# Reshaping a minibinder against a DUF2867 protein

The target is a DUF2867 domain-containing protein from Alphaproteobacteria, or possibly one domain of it: MTRVQSTPFPDSSRLAEIFPTGAWFQDSYVAPLTRSDLSMPDLFFAIFAHHPDWLKALLMVRNRVAARFGLEVPSDADIRNPVQRADYRVGETIGPWPIFALWPEELVAGRDNGHLNFRLSISRQMGPGGPTVTVSTVCHPHGLAGKAYLLAVAPFHKLGVTGLLADAAAHGRI

The starting binder is a 71-residue miniprotein: LPPGLSPEQRRRYRRWMRRMLIFLLIALAPALAAKAIDDRRGLKSPEDRRRAAQDQADFLYWGQWTTGAPP

Folding the sequences together gives this model.
Amino acid sequence: MTRVQSTPFPDSSRLAEIFPTGAWFQDSYVAPLTRSDLSMPDLFFAIFAHHPDWLKALLMVRNRVAARFGLEVPSDADIRNPVQRADYRVGETIGPWPIFALWPEELVAGRDNGHLNFRLSISRQMGPGGPTVTVSTVCHPHGLAGKAYLLAVAPFHKLGVTGLLADAAAHGRI
Amino acid sequence: LPPGLSPEQRRRYRRWMRRMLIFLLIALAPALAAKAIDDRRGLKSPEDRRRAAQDQADFLYWGQWTTGAPP
Repeated sequence: MTRVQSTPFPDSSRLAEIFPTGAWFQDSYVAPLTRSDLSMPDLFFAIFAHHPDWLKALLMVRNRVAARFGLEVPSDADIRNPVQRADYRVGETIGPWPIFALWPEELVAGRDNGHLNFRLSISRQMGPGGPTVTVSTVCHPHGLAGKAYLLAVAPFHKLGVTGLLADAAAHGRI
Repeated sequence: LPPGLSPEQRRRYRRWMRRMLIFLLIALAPALAAKAIDDRRGLKSPEDRRRAAQDQADFLYWGQWTTGAPP
């Protein structure tokens, strides 16, 4: 029994105030929220910073391969032990991405990339069955390279984000 | 593999592991493609080269932060 569902982009989200929605690629996934005590950065780390050891190892191997071909890669420390800071402000990074908005009920991070502009929104709201958290991804590709990337990763992105939300909910982290 | 899984749960978990491996490999290819494209553009400014490198790395960050365990 999964508690994570696809949902329309939440009406309560304020993302449209700072970034165009209705993008070429846009998805939202909602899960029950049982923790009322968490800040929006707490929710980000509760959802995204809990990878199993085999996945951490795979990421570190993948990054060594990428570095061999001259790509900049995330650090091993960021994979092994992601560190949440005591506070965050707009313009600072959370995980790898700048924060564009940090509102009481919503965190927006992302980047304007040469191939696509994207935002990740984590928002909480009151759903029909009680409090919920919604993770939304909104991407505007600039051309064929960005579109090709998004088409290729879309099903895996769905599996990844829904898996992260389901794991967080199952372990009571949210 | 987490301990205590039934044979059915273990098989599902392995399928998920395979899918995450494929995702990470798929994410590596566009990062390399973007690098190849940017290298051919002959970017002159150090700032432009740094931005291009960051744009390439975002594909790796996307895979890193959005991969997960099975539900």

The binder's first helix lies along a largely hydrophobic target surface that includes W54, L58, L71 and F156. Its second helix meets the target's polar R111 and N113, and the following loop reaches target residues such as F48, W97 and F118.

All structures and binding outcomes here are computed, not measured. Each candidate carries one or two swaps and is compared with the incumbent, the best design so far.

## F59V

Modelling F59V suggests poorer binding to the target. In the binder's second helix, F59 rests against target H115 and Y149. With valine, no reliable complex emerges, plausibly because the shorter side chain cannot span those two rings. The starting design remains the incumbent.

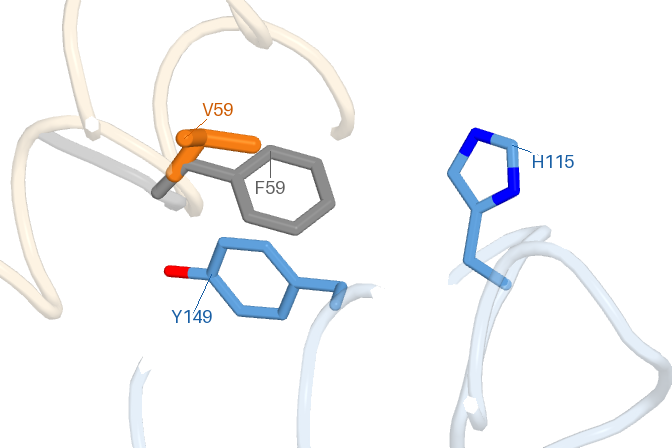
F59V beside target H115 and Y149, with the old side chain gray, the new one orange and target residues blue. Only one of the repeated predictions is pictured each time, with dashes for its possible hydrogen bonds; a bond that most other predictions lack is treated as absent in the text.

## L28Y and A53E

L28Y with A53E is expected to lower affinity sharply. Binder L28, in the first helix, touches target A66, while binder A53, in the second, sits against target E72. The candidate has no dependable binding geometry and is dropped. Tyrosine may crowd its site, or glutamate may repel the target's E72, but the pair cannot separate these possibilities.

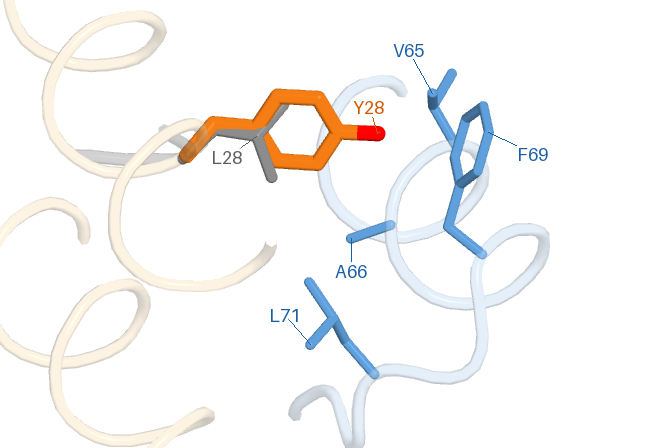
L28Y near target V65, A66, F69 and L71.

## A27Q and Q64F

In silico, A27Q with Q64F should raise affinity. Binder A27, in the first helix, only grazes target Y149, whereas glutamine reaches far enough to hydrogen-bond with target R62. In the binder's loop, F64 keeps the glutamine's contacts with target L59 and I79, while losing P74 and a backbone hydrogen bond to H51.

A polar partner for arginine and a ring beside aliphatic side chains both make chemical sense, so either could contribute. Both swaps enter the incumbent.

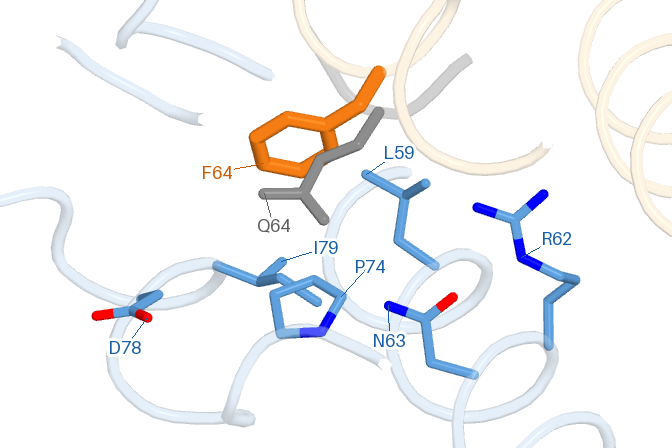
Q64F among target L59, R62, P74 and I79.

## A31E and A53N

Given A31E and A53N, the binder will likely bind far worse. These helical alanines lie against target L71 and E72, respectively, and the modelled complex becomes unreliable without them. Charge beside a leucine could be costly, as could extra bulk at either site. Neither swap is kept.

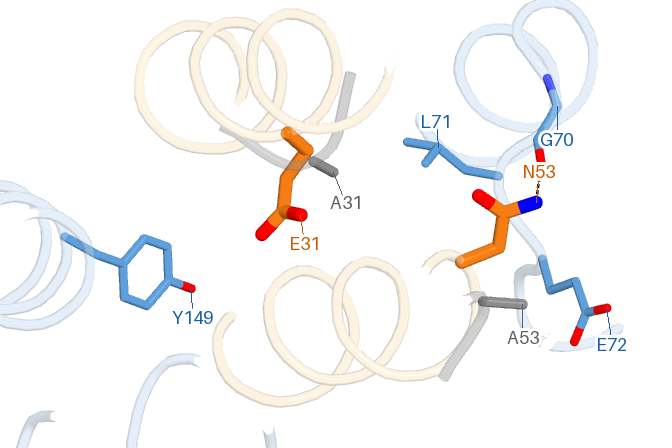
A31E and A53N near target G70, L71, E72 and Y149.

## K35M and G68V

As I read the prediction, K35M with G68V is a large loss for binding. Binder K35 ends the first helix against target F69, G70 and L71, and loop residue G68 brushes target H51, L55, G160 and L164. No trustworthy arrangement is found for the candidate, which is discarded. Valine might restrict a bend that glycine permits, though losing the lysine could matter too.

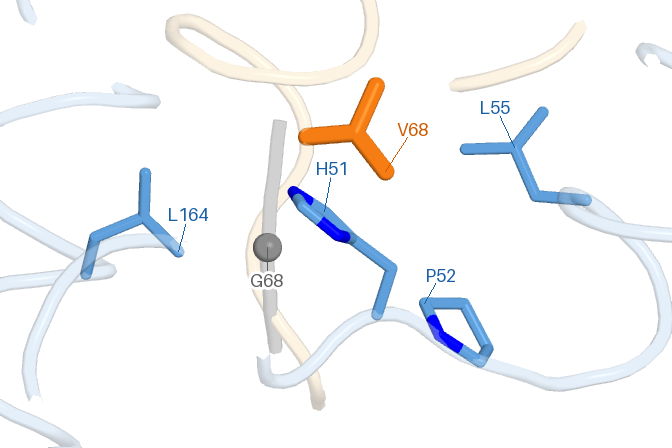
G68V near target H51, P52, L55 and L164.

## Q54W and D55Y

With Q54W and D55Y, predicted binding deteriorates greatly versus the incumbent, which stays. Both sit in the binder's second helix. The tryptophan still touches target R111, and the tyrosine spreads over target N113, G114 and H115, but the aspartate's hydrogen bond to the G114 backbone disappears. So does binder L24's backbone bond to target R62. Larger rings seem a poor exchange for hydrogen bonds here.

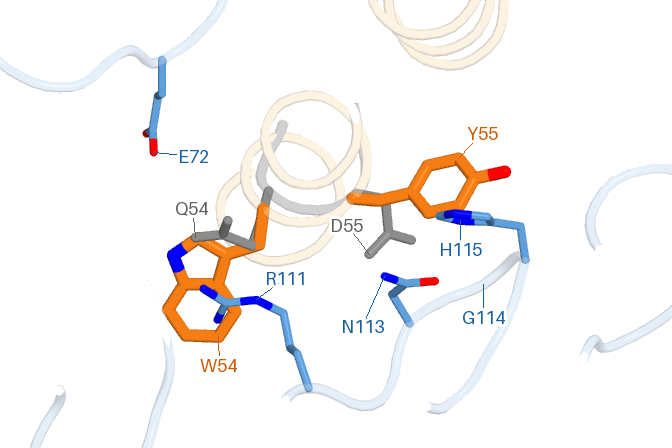
Q54W and D55Y near target R111, N113, G114 and H115.

## A31M and F64L

Modelling A31M with F64L suggests much poorer binding. Binder A31 sits against target L71, and binder F64 against target L59 and I79. The candidate yields no credible complex and is set aside. Two different enlargements of A31 have now accompanied large losses, hinting at limited room, although neither is tested alone.

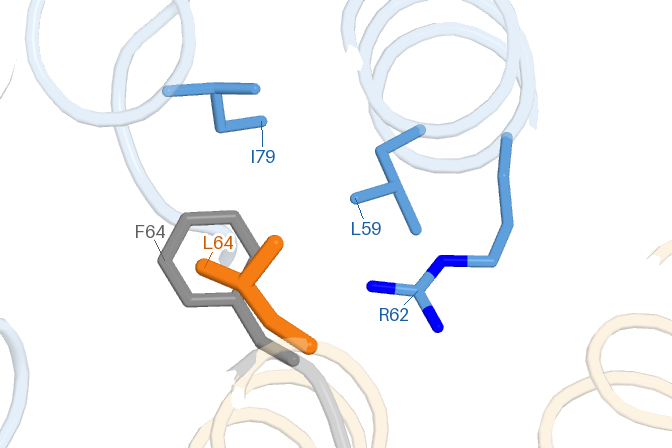
F64L near target L59, R62 and I79.

## P30F and T67G

P30F with T67G is expected to raise affinity. Binder P30 touches only target Y149, while phenylalanine also covers A148 and A152. Binder Q27 gains a hydrogen bond to target Y149 as well. In the loop, glycine retains just a faint contact with target G160, where threonine's contacts were already marginal.

Removing proline may steady the first helix while the ring buries more surface, though added loop flexibility could also help. Both swaps carry forward.

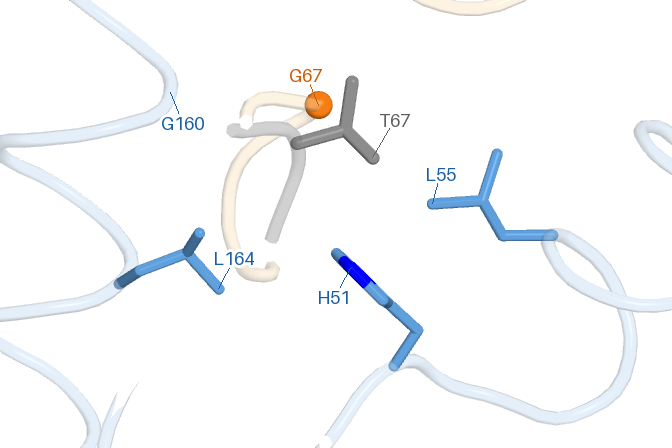
T67G near target H51, L55, G160 and L164.

## W62A and W65F

In silico, W62A with W65F should leave affinity about the same. Binder W62 fills a pocket lined by target F118, T137, C139, Y149, L150 and H157, of which alanine reaches only Y149. Binder residue 65 moves from target F48 and P96 to G160 and L164. The binder shifts, and its F64 picks up target T137, so rearrangement may offset the lost contacts. The incumbent stays.

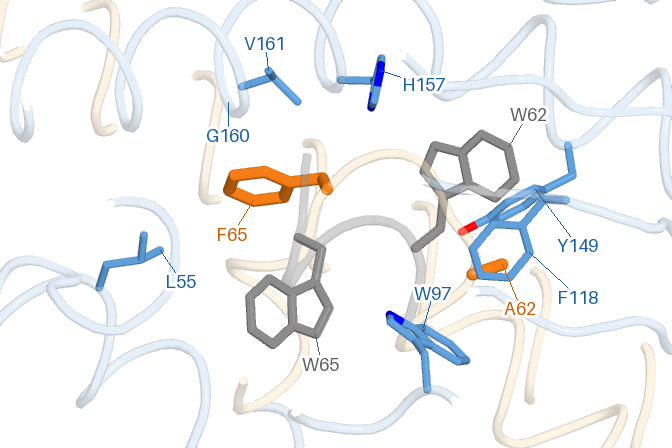
W62A and W65F near target W97, F118, Y149, H157 and G160, with the old binder overlaid on the new pose.

## D58L and A69L

Given D58L and A69L, the binder will likely bind no differently. In the second helix, D58 makes a salt bridge with target R111 and a hydrogen bond with N113. Leucine gives up both but nestles against those residues and target L116 and F118, perhaps a compensating trade. Binder position 69, in the loop, makes only glancing contacts either way. Neither swap is adopted.

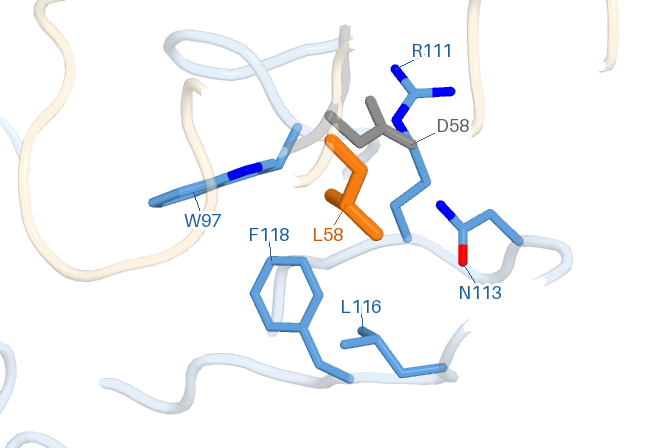
D58L among target W97, R111, N113, L116 and F118.

## Q56R

To my eye, Q56R is a predicted non-event for binding. In the second helix, arginine lies more firmly against target L71 than glutamine does, but forms no salt bridge. Elsewhere, binder M20 gains target L159 while binder W62 loses target H157. These changes may cancel, and Q56 stays.

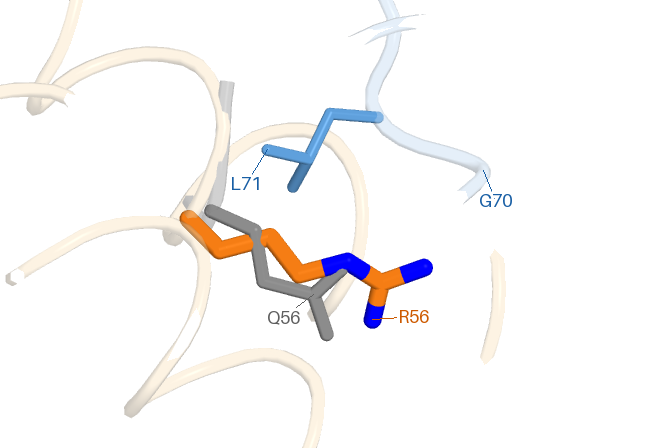
Q56R beside target G70 and L71.

## F64A and A69E

With F64A and A69E, predicted binding holds steady, and the incumbent is retained. In this comparison, binder F64 offers a backbone hydrogen bond to target H51, and binder A69 only skims the surface. Neither replacement makes a lasting contact. The ring at 64 thus looks dispensable here, and its contacts vary between models, suggesting a mobile loop.

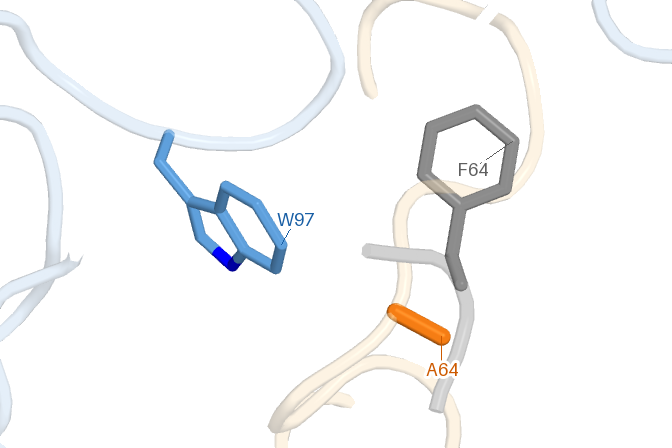
F64A near target W97, with the old binder overlaid on the new pose.

## L1P and W16Y

Modelling L1P with W16Y suggests better binding. The binder's first residue has no persistent target contact in either form. In the first helix, tyrosine keeps the tryptophan's contact with target W54 and exchanges P52 for L159, which binder M20 now also reaches. The smaller ring may seat the helix better, though a contribution from proline cannot be excluded. Both swaps join the incumbent.

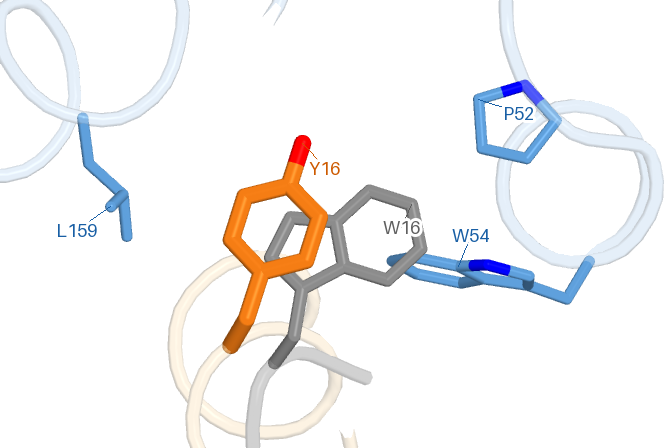
W16Y beside target P52, W54 and L159.

## L32K and T66G

L32K with T66G is expected to leave affinity intact. Binder L32, in the first helix, touches target F69 and L71. Lysine keeps F69, presumably through its hydrocarbon stem. Glycine in the loop gives up only the threonine's light contacts with target H51, L59 and R62. The incumbent is unchanged.

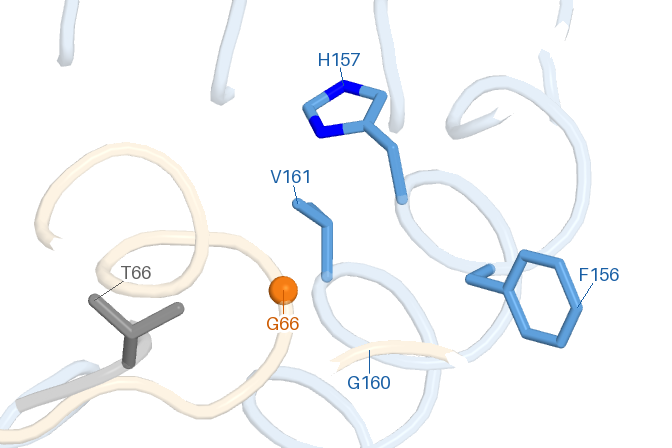
T66G near target F156, H157, G160 and V161, with the old binder overlaid on the new pose.

## Q56L

In silico, Q56L should lower affinity substantially. Both side chains touch target L71, but with leucine the binder shifts. Its A31 and L32 lose that same L71, and its L24 loses the backbone bond to target R62. Since arginine is tolerated, position 56 may need a long, polar-tipped side chain rather than a branched hydrophobic one. Glutamine is kept.

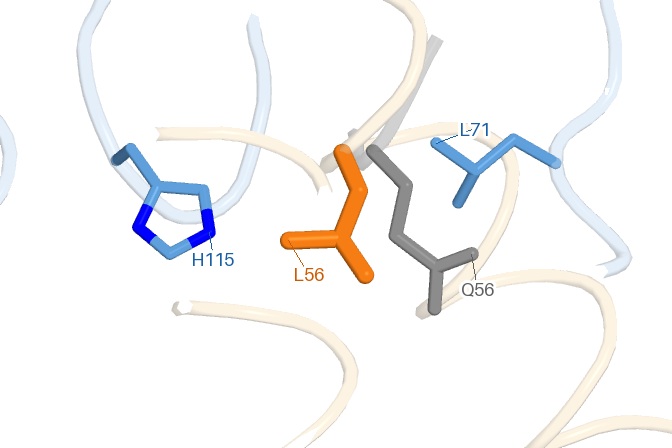
Q56L beside target L71 and H115.

## W62F and F64Q

Given W62F and F64Q, the binder will likely bind about as well. Phenylalanine at 62 keeps target F118 and Y149 and adds L116, but loses the rest of the pocket. As the binder shifts, residue 64 trades target F48 and V161 for L59, P74, I79 and a backbone bond to H51. The loop again appears able to compensate, and the incumbent stays.

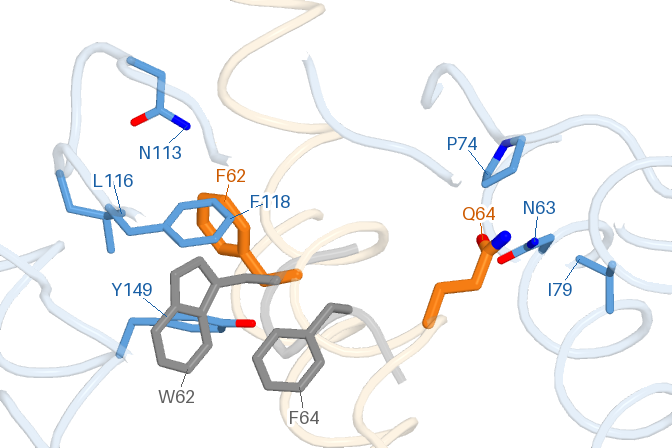
W62F and F64Q near target P74, I79, L116, F118 and Y149.

## W65H

The way I read the models, W65H is a gain for binding. In the incumbent, this loop tryptophan offers only a backbone hydrogen bond to target H51. Histidine settles among target F44, F48, W97 and L120 and hydrogen-bonds to W97. Binder Q54 also regains a hydrogen bond to target R111. A compact ring with polar nitrogens seems to suit this aromatic pocket, and because the swap comes alone, it earns the credit. It enters the incumbent.

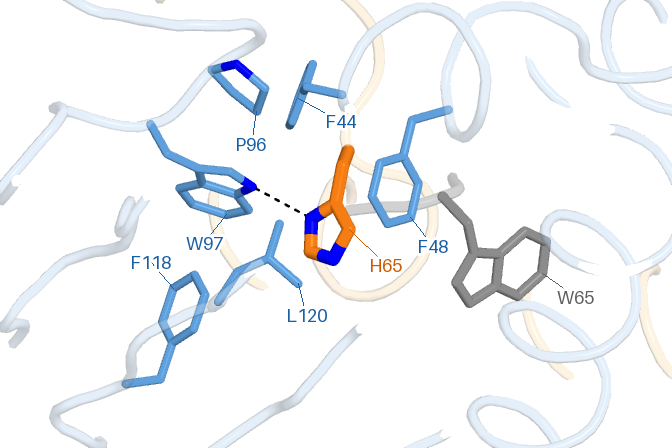
W65H among target F44, F48, W97 and L120, with the old binder overlaid on the new pose.

## The resulting design

The best design carries L1P, W16Y, A27Q, P30F, Q64F, W65H and T67G. It has a confidently modelled interface and is predicted to bind far better than the start.

Its sequence is: PPPGLSPEQRRRYRRYMRRMLIFLLIQLAFALAAKAIDDRRGLKSPEDRRRAAQDQADFLYWGFHTGGAPP

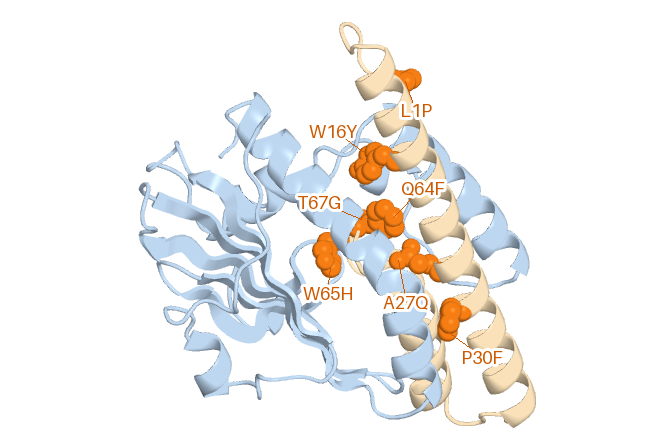
The whole final complex, with the target pale blue, the binder pale orange and side chains that differ from the start as orange spheres.

## What this target wants

The predictions favor a largely hydrophobic first helix, with binder Y16, M20 and F23 covering the target's W54, F156 and L159, and binder F30 over target A148, Y149 and A152. Binder Q27 adds hydrogen bonds to target R62 and Y149. Most of these gains come from paired swaps, so individual credit is uncertain.

In the second helix, the models favor aromatic F59, a long polar residue at 56, and Q54 and D55 facing the target's R111 to G114 stretch. In the binder's loop, the clearest preference is H65, bonding to target W97. Binder W62 fills a broad pocket, yet it, D58 and F64 can be replaced in some combinations without predicted loss.

The predictions argue against binder V59, L56, and bulky rings at 54 and 55 together. More tentatively, they favor leaving the binder's L28 and K35 in place and keeping A31, A53 and G68 small.